# Fitting a nanobody to the DAC domain of DisA

A phenylalanine in a surface loop, with two glycines on one side and a tyrosine on the other, marked this site on the DAC domain of the DNA integrity scanning protein DisA from Acetivibrio thermocellus. The binder was a 117-residue nanobody.

Target sequence: DDEIIEVLRMMAPGTSLREGLDNILLARTGALIVIGDSEKVLSLVDGGFYINKDYTPAHIYELAKMDGAIILSKDLKKILYANALLVPDTSIPTAETGTRHKTADRVAKQTGEVVVSISQRRNIITIYMGSRKYILRET

Starting nanobody: EVQLVESGGGLVQPGRSLTLSCAASGSVSSRDQMGWYRQAPGKQRELVAAINGDRTLYADSVKGRFTISRDNAKNSIYLQMNSLRPEDTALYYCARVRPGKYLKMYWGQGTQVTVSS

Backbone model:
């Protein structure tokens, strides 16, 4: 459907977002990134920093070194929040095993926003959208 | 309701230092972010430095030159600005951010910093 295609387009090789994600992946620092600052997303935030900085691959790379989540504007022009603690409803079922991935899965299901998780240990990028999951591997 | 009053701005030569102060009236939780933002003419307001509990965050352009600190007893934060450059010229705002369910930004009136020969 059109939502999936648009998500895949924003993360296609050569895009500014994909460059930022690849930088984080190559540095093996990990990340949790939410695309969109809807009321549903912001209602799950406990703590963190409001940034409101232009998105660049370098900026997201540096901010990903912090614990917590980064929240981007839907148009991908701004990094709005960093170091955000996302507190989704823990009753939402998830098959994920790691805390970062569990949070990403639940937030995507609860809010309908696109959530990206980058695993430093497994060196993979995982995209959550609603109940859907896509894995981008290094190879 | 929290009111924020900035002070310490002024005109200085490049390479010099300034200390900005921000006093908050009313209660500010240690969980609230407090910080400094700046706005140069024709540009968007940007984060300069923030403090939240024991954690600090700095804009890349000021790392190593600026230091934010908090005095909980005086309900105040400070920004030590060293090695000032002309591009640091801006109106500096103190801000309080209450993240969570009902995000709310509280702003001071701003204090002008001008770095010029």
């Amino acid at each position: 459907d059109d939502e999936i295609i648009e998500v895949l387009r924003m993360m296609a090789p050569g895009t500014s977002l994909r460059e930022g994600l690849d930088n984080i992946l190559l540095a093996r620092t990990g990340a949790l990134i939410v695309i969109g600052d809807s009321e549903k997303v912001l209602s799950l935030v406990d703590g963190g920093f409001y940034i409101n900085k232009d998105y660049t691959p370098a900026h997201i790379y540096e901010l990903a070194k912090m614990d917590g989540a980064i929240i981007l504007s839907k148009d991908l022009k701004k990094i709005l929040y960093a170091n955000a603690l996302l507190v989704p409803d823990t009753s939402i079922p998830t098959a994920e095993t790691g805390t970062r991935h569990k949070t990403a899965d639940r937030v995507a299901k609860q809010t309908g926003e696109v959530v990206v998780s980058i695993s430093q240990r497994r060196n993979i990028i995982t995209i959550y959208m609603g109940s859907r999951k896509y894995i981008l591997r290094e190879t | 309701e929290v009111q924020l009053v900035e002070s310490g701005g002024g005109l200085v030569q490049p390479g010099r230092s300034l200390t900005l102060s921000c006093a908050a009236s009313g209660s500010v939780s240690s969980r609230d972010q407090m910080g400094w933002y700046r706005q140069a003419p024709g540009k968007q307001r940007e984060l300069v430095a923030a403090i939240n509990g024991d954690r600090t965050l700095y804009a890349d352009s000021v790392k190593g030159r600026f230091t934010i600190s908090r005095d909980n007893a005086k309900n105040s934060i400070y920004l030590q600005m060293n090695s000032l450059r002309p591009e640091d010229t801006a109106l500096y705002y103190c801000a309080r951010v209450r993240p969570g369910k009902y995000l709310k930004m509280y702003w001071g009136q701003g204090t002008q910093v001008t770095v010029s020969s």

Every gain, loss and tie described here is a computational estimate, as is every structure, and nothing was measured. Numbering is sequential along each chain and follows no antibody scheme.

That phenylalanine, target F49, initially lay against nanobody Q33 in CDR1 and A50, N52 and L57 in CDR2. Nanobody R31 formed a salt bridge with target D46, while CDR3 reached target L42, V45, Y50 and Y81. A script chose the substitutions, and each variant was built on and compared with the reference, the best design up to that point. Substitutions always belong to the nanobody, and target residues are labelled as such.

## 1. Q33N

The Q33N variant was predicted to bind about as well as the reference and was not kept. The CDR1 glutamine had hydrogen-bonded to the backbone of target Y50. The shorter amide reached the backbone of target G48 instead and stayed against target F49. The R31 salt bridge was lost, perhaps offset by new packing elsewhere.

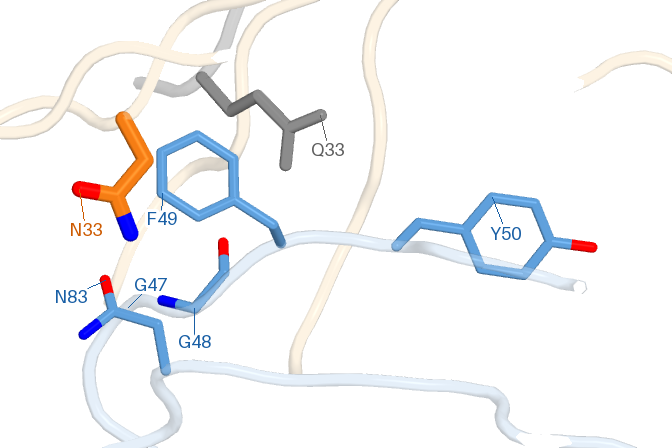
Q33N beside target G48, F49 and Y50, with the old side chain gray, the new one orange and target residues blue. Only one of the repeated predictions is pictured each time, with dashes for its possible hydrogen bonds; the text follows the consensus of the predictions, so the two can differ.

## 2. A50M

With A50M introduced, computed affinity held steady, and the reference stood. Methionine met target F49 as the CDR2 alanine had, but the pose shifted, moving the hydrogen bond of framework Y37 from the backbone of target Y50 to that of target I51. The extra bulk seemed to be accommodated without profit.

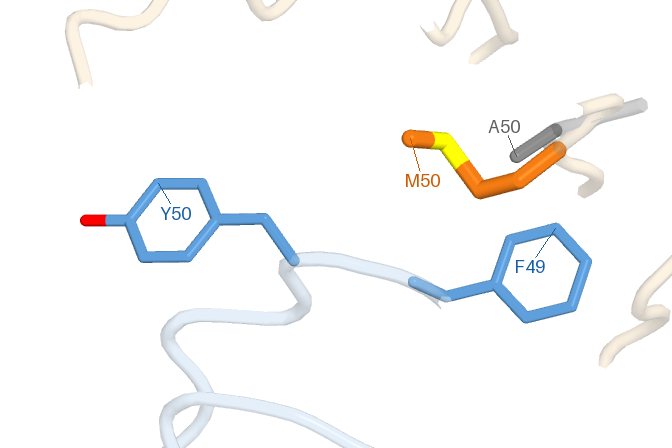
A50M with target F49 and Y50.

## 3. A50K/P99T/G100V

Modelling of A50K/P99T/G100V indicated impaired binding, and the variant was dropped. It could not be placed reliably. Lysine may have brought an unwelcome charge beside target F49, or valine may have strained CDR3 where G100 had made a backbone hydrogen bond with target V45. P99 had only grazed the target.

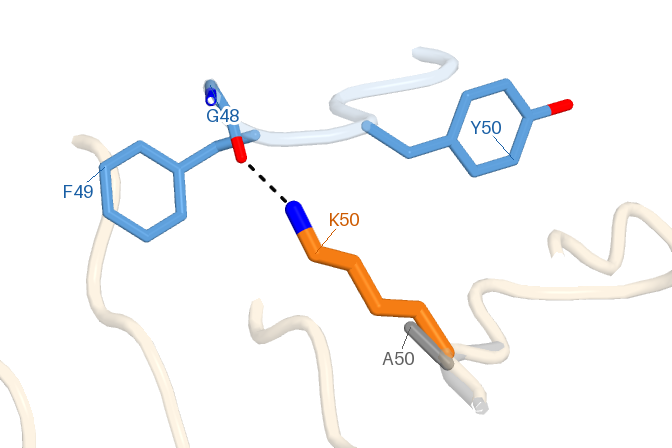
A50K near target G48, F49 and Y50, with the old binder overlaid on the new pose.

## 4. K101L/L103Y

Assessed for target binding, K101L/L103Y was computed to match the reference and was not adopted. In CDR3, K101 had been marginal to the interface, whereas L103 had rested on target L42 and Y81. The new pose was too uncertain to explain the tie.

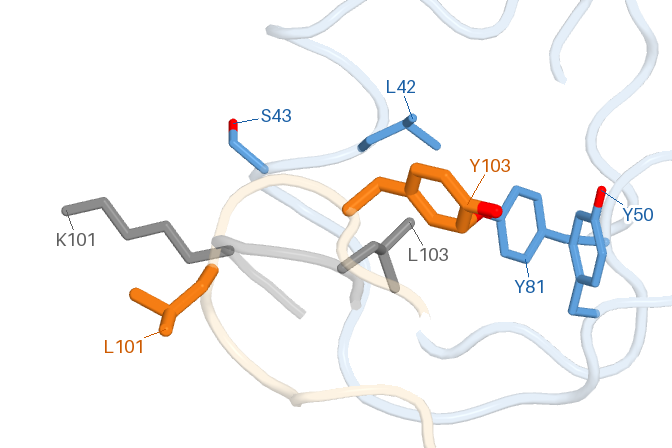
K101L/L103Y with target L42, S43, Y50 and Y81.

## 5. P99L/K101P/L103I

The P99L/K101P/L103I variant was expected to bind more avidly than the reference, and replaced it. Two CDR3 positions that had only skimmed the surface now engaged it, L99 at target Y81 and P101 at target S43. I103 kept the leucine's partners and added target Y50. Nanobody Y102 gained a hydrogen bond to target E39, while Y37 lost its bond to the target backbone. Better nonpolar packing and a stiffer loop are plausible reasons, though the credit cannot be divided.

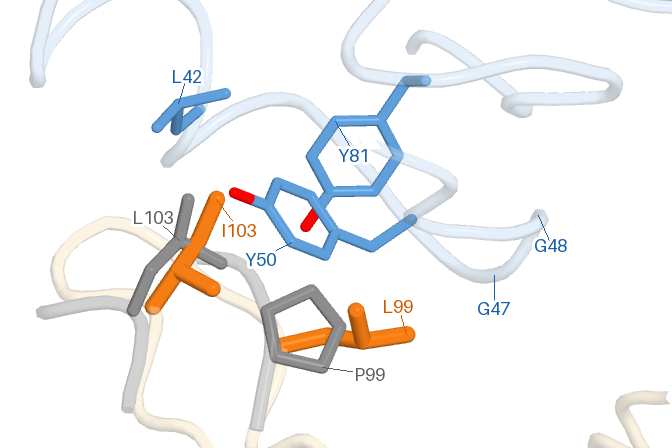
P99L and L103I near target L42, Y50 and Y81, with the old binder overlaid on the new pose.

## 6. R31S

With R31S in place, predicted affinity stayed level, so arginine remained. Serine gave up the CDR1 salt bridge to target D46 and found no lasting partner. The ion pair apparently contributed little here, as often happens when water competes for both charges.

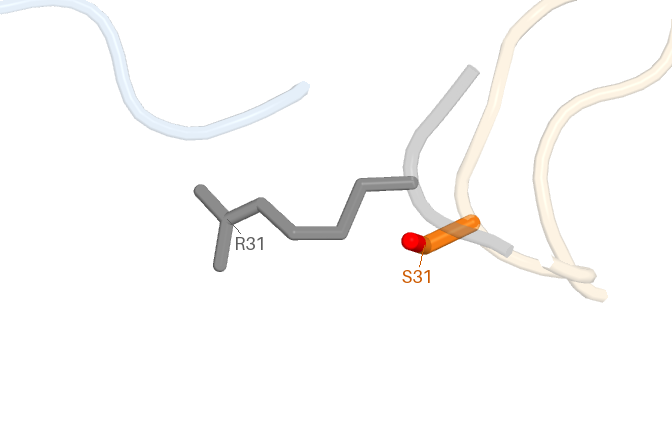
R31S, with the old binder overlaid on the new pose and no target residue close enough to draw.

## 7. N52Y/T56W

For N52Y/T56W, the prediction was weaker binding, and the reference stood. Nanobody N52 had been hydrogen-bonded to the backbone of target G48, while T56 brushed target F49. Two large aromatics may have crowded CDR2 against this loop, but there was no dependable pose to confirm it.

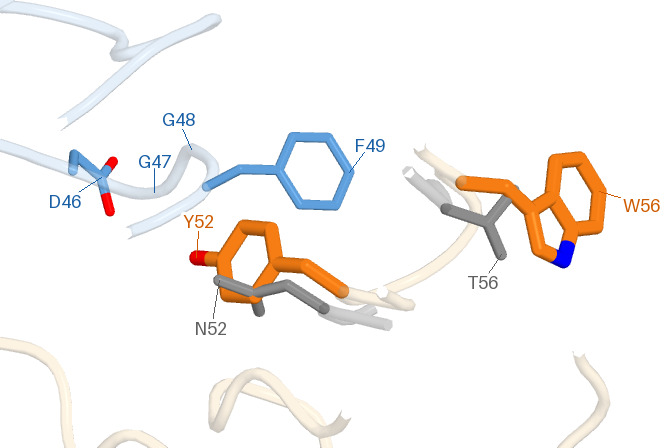
N52Y/T56W with target D46, G47, G48 and F49.

## 8. V28I/N52R/L57Y/M105D

In computed binding, V28I/N52R/L57Y/M105D was slightly stronger than the reference and took its place. R52 preserved the hydrogen bond to the backbone of target G48 and lay along target G47 and F49. Y57 extended the leucine's coverage of target F49 and M66 to target I51 and L63, a nonpolar patch suited to a broad ring.

D105 in CDR3 gave up the methionine's contact with target Y50, and position 28 in CDR1 stayed off the interface. The small margin may reflect gains in CDR2 partly cancelled by that loss.

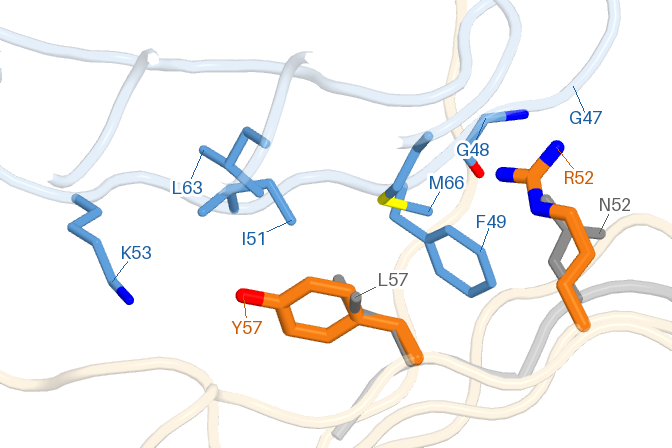
N52R and L57Y with target G47, G48, F49, I51, L63 and M66.

## 9. I51F/L99H

The I51F/L99H variant was predicted to bind more tightly and became the reference. Direct contacts did not explain this. Nanobody F51, like the isoleucine, hardly reached target F49, and H99 surrendered the leucine's packing against target G48 and Y81. Elsewhere, framework E46 gained a salt bridge to target K53, and R52 a hydrogen bond to the backbone of target G47, so the benefit may have been indirect.

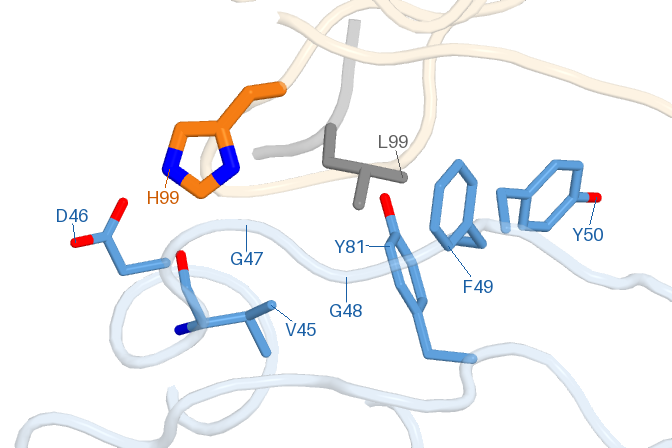
L99H with target V45, D46, G47, G48 and Y81.

## 10. R98K

With R98K introduced, modelled affinity rose, and the lysine was carried forward. Neither side chain at this CDR3 position made a persistent contact with the target, and the charge was unchanged. The gain belongs to this substitution alone, but the contacts offer no reason for it.

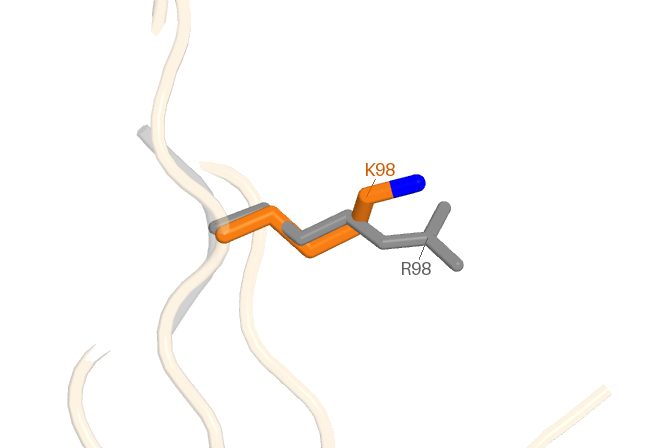
R98K, with no target residue near enough to be shown.

## 11. Y57I/P101M

Modelling of Y57I/P101M gave severely impaired binding, and the variant was discarded. Y57 had covered target F49, I51 and M66, and P101 had sat against target S43. No trustworthy pose emerged. Losing the ring, loosening CDR3 or both could have been responsible.

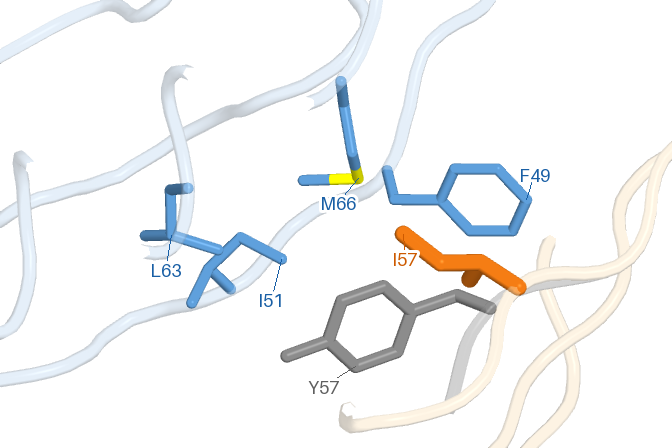
Y57I with target F49, I51, L63 and M66.

## 12. R52T/R55L

Assessed against the reference, R52T/R55L was computed to bind far less strongly and was rejected. R52 had held the target's G47 and G48, while R55 had leaned on target F49 and hydrogen-bonded to target N83. Without them the pose shifted, leaving T52 against target M66 and N83, and L55 just within reach of target K65. Nanobody Q33 also lost its bond to the backbone of target Y50. One or both arginines probably helped keep the nanobody aligned on the loop.

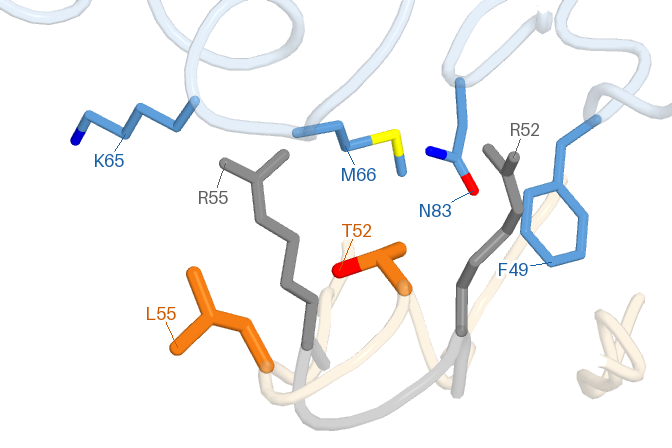
R52T/R55L near target F49, K65, M66 and N83, with the old binder overlaid on the new pose.

## 13. Q33I/Y57I

The Q33I/Y57I variant was expected to bind far less avidly than the reference and was not kept. Its placement was unreliable, so only the old contacts offer clues. Isoleucine could not reproduce the glutamine's hydrogen bond to the backbone of target Y50, and was unlikely to span target F49, I51 and M66 as the tyrosine had.

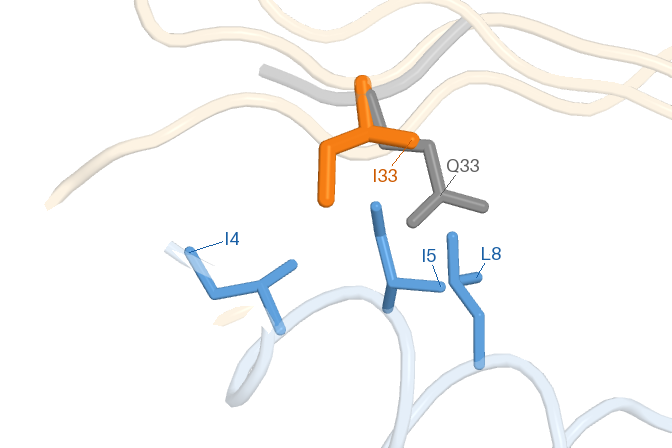
Q33I with target I4, I5 and L8, the old binder overlaid on the new pose.

## 14. R31S/R55S

With R31S/R55S introduced, predicted affinity fell, and both arginines were retained. S55 still touched target F49, but the hydrogen bond to target N83 disappeared, as did the salt bridge from R31 to target D46. Since R31S alone had been neutral, suspicion falls on R55S, although that earlier comparison used a different reference.

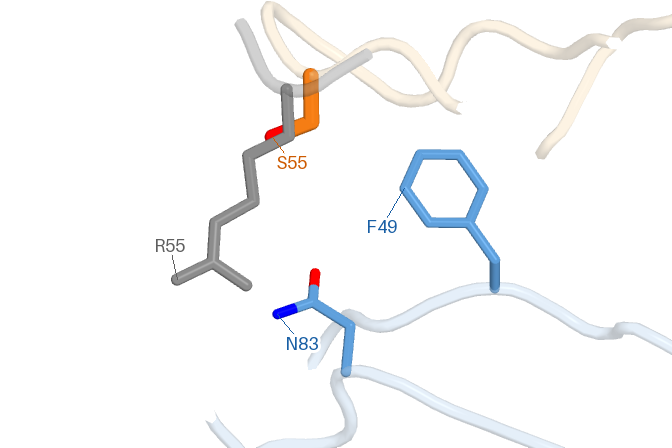
R55S with target F49 and N83.

## 15. R31S/R55E/Y57F/H99L

For R31S/R55E/Y57F/H99L, the model indicated poorer binding, and the reference stood. F57 kept the tyrosine's partners and added target L63, and L99 settled against target Y50 and Y81. However, the arginines' links to target D46 and N83 were gone, though E55 still met target F49. The added packing apparently did not repay those losses or the shift toward negative charge.

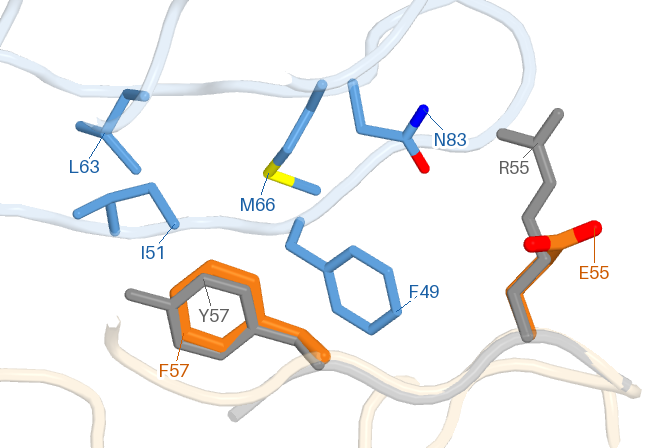
R55E and Y57F with target F49, I51, L63, M66 and N83.

## 16. H99L/P101A/Y102T

In computed target binding, H99L/P101A/Y102T was on a par with the reference and was not adopted. Where histidine had scarcely made contact, L99 spread over target G47 through Y50 and reached target Y81. Meanwhile A101 lost the proline's contact with target S43, T102 stood clear, and R52 lost its bond to the backbone of target G48. Gains and losses may simply have balanced.

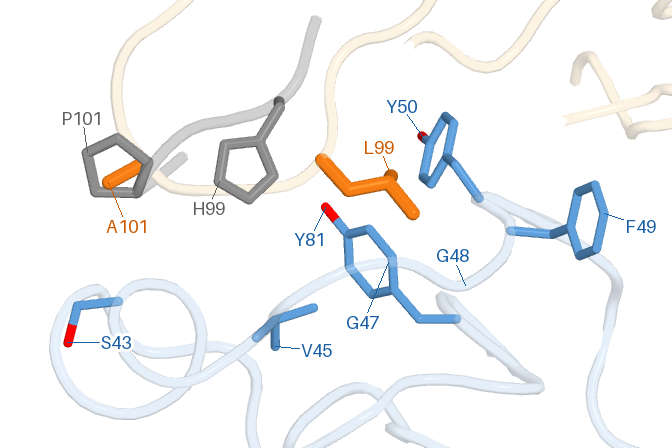
H99L and P101A with target S43, G47, G48, F49, Y50 and Y81.

## 17. R31S/R55S/Y57F

The R31S/R55S/Y57F variant was predicted to bind about as well as the reference, which stayed. The serines again forfeited the links to target D46 and N83, while F57 covered target F49, I51, L63 and M66. Only Y57F separated this from the weaker variant 14, suggesting that phenylalanine compensated in this background and that the tyrosine hydroxyl was dispensable.

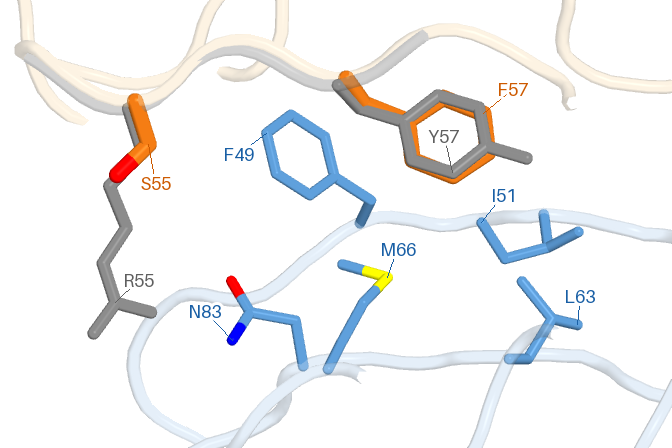
R55S and Y57F with target F49, I51, L63, M66 and N83.

## 18. Q33V/R52T/H99W/I103Y

With Q33V/R52T/H99W/I103Y introduced, computed affinity fell steeply, and the variant was dropped. It removed the side chains that had bonded to the backbone of target Y50 and G48. It also put bulky rings into CDR3, one where I103 had fitted against target L42, Y50 and Y81. No credible pose resulted, and the blame cannot be apportioned.

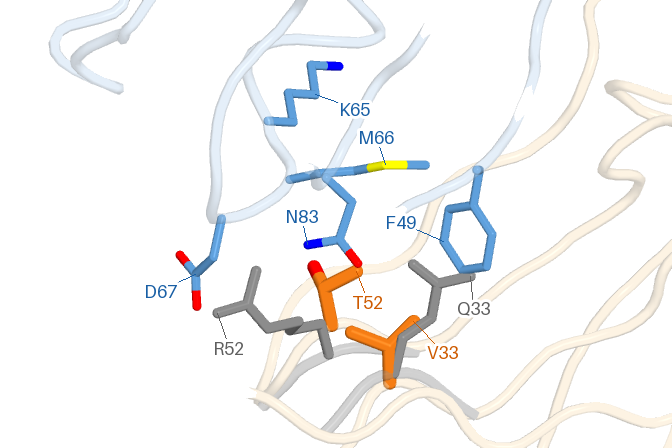
Q33V and R52T near target F49, M66 and N83, with the old binder overlaid on the new pose.

## 19. Y57L/Y102G/I103G

Modelling of Y57L/Y102G/I103G pointed to much weaker binding, and the reference was kept. L57 reached target F49 and I51 but no longer target M66. Neither glycine held a contact, so the packing of I103 against target L42, Y50 and Y81 vanished, whereas Y102 had offered little to lose. Thinner coverage of both nonpolar patches and a floppier CDR3 are likely contributors.

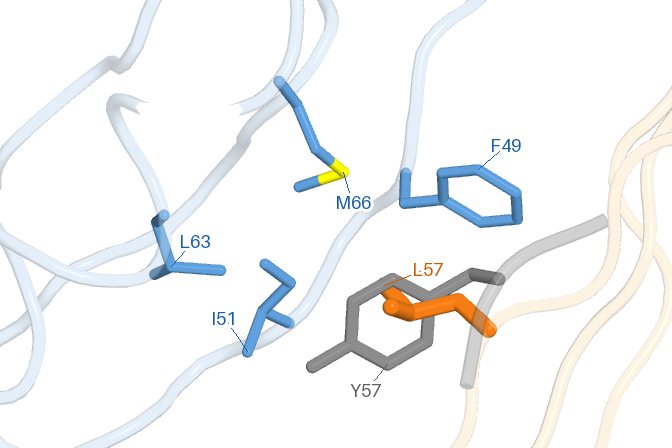
Y57L with target F49, I51, L63 and M66.

## The resulting design

The best design was variant 10, carrying V28I/I51F/N52R/L57Y/R98K/P99H/K101P/L103I/M105D. It was predicted to bind far better than the starting nanobody, with moderate confidence in the modelled interface.

Final sequence: EVQLVESGGGLVQPGRSLTLSCAASGSISSRDQMGWYRQAPGKQRELVAAFRGDRTYYADSVKGRFTISRDNAKNSIYLQMNSLRPEDTALYYCARVKHGPYIKDYWGQGTQVTVSS

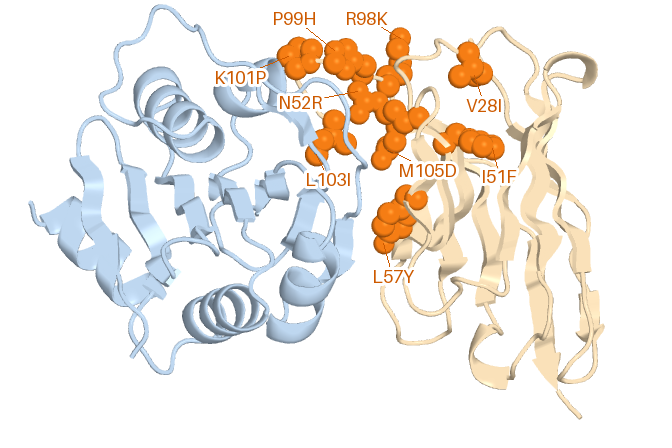
The final complex, with the target pale blue, the nanobody pale orange and side chains that differ from the start as orange spheres.

## What this target wants from a binder

The predictions favor a nanobody that surrounds target F49 and offers hydrogen bonds to the neighboring backbone. That suggests an amide at position 33, where glutamine and asparagine performed alike, and a hydrogen-bond donor such as arginine at 52. Alanine sufficed at 50. Arginine at 55 supplied a link to target N83, though its loss was tolerated in one variant with F57. The salt bridge from R31 appeared optional.

On either side, the predictions favor nonpolar coverage: tyrosine or phenylalanine at 57 over target F49, I51 and M66, and a hydrophobe such as isoleucine at 103 against target L42, Y50 and Y81, with P101 beside target S43. They also favor lysine at 98 despite its lack of contacts, whereas more packing at 99 did not reliably help.

The changes to avoid are those that accompanied the largest predicted losses: exchanging the ring at 57 for an aliphatic side chain, putting isoleucine or valine at 33 or threonine at 52, and stripping 102 and 103 to glycine. Each came with other substitutions, so these cautions are inferences from combinations.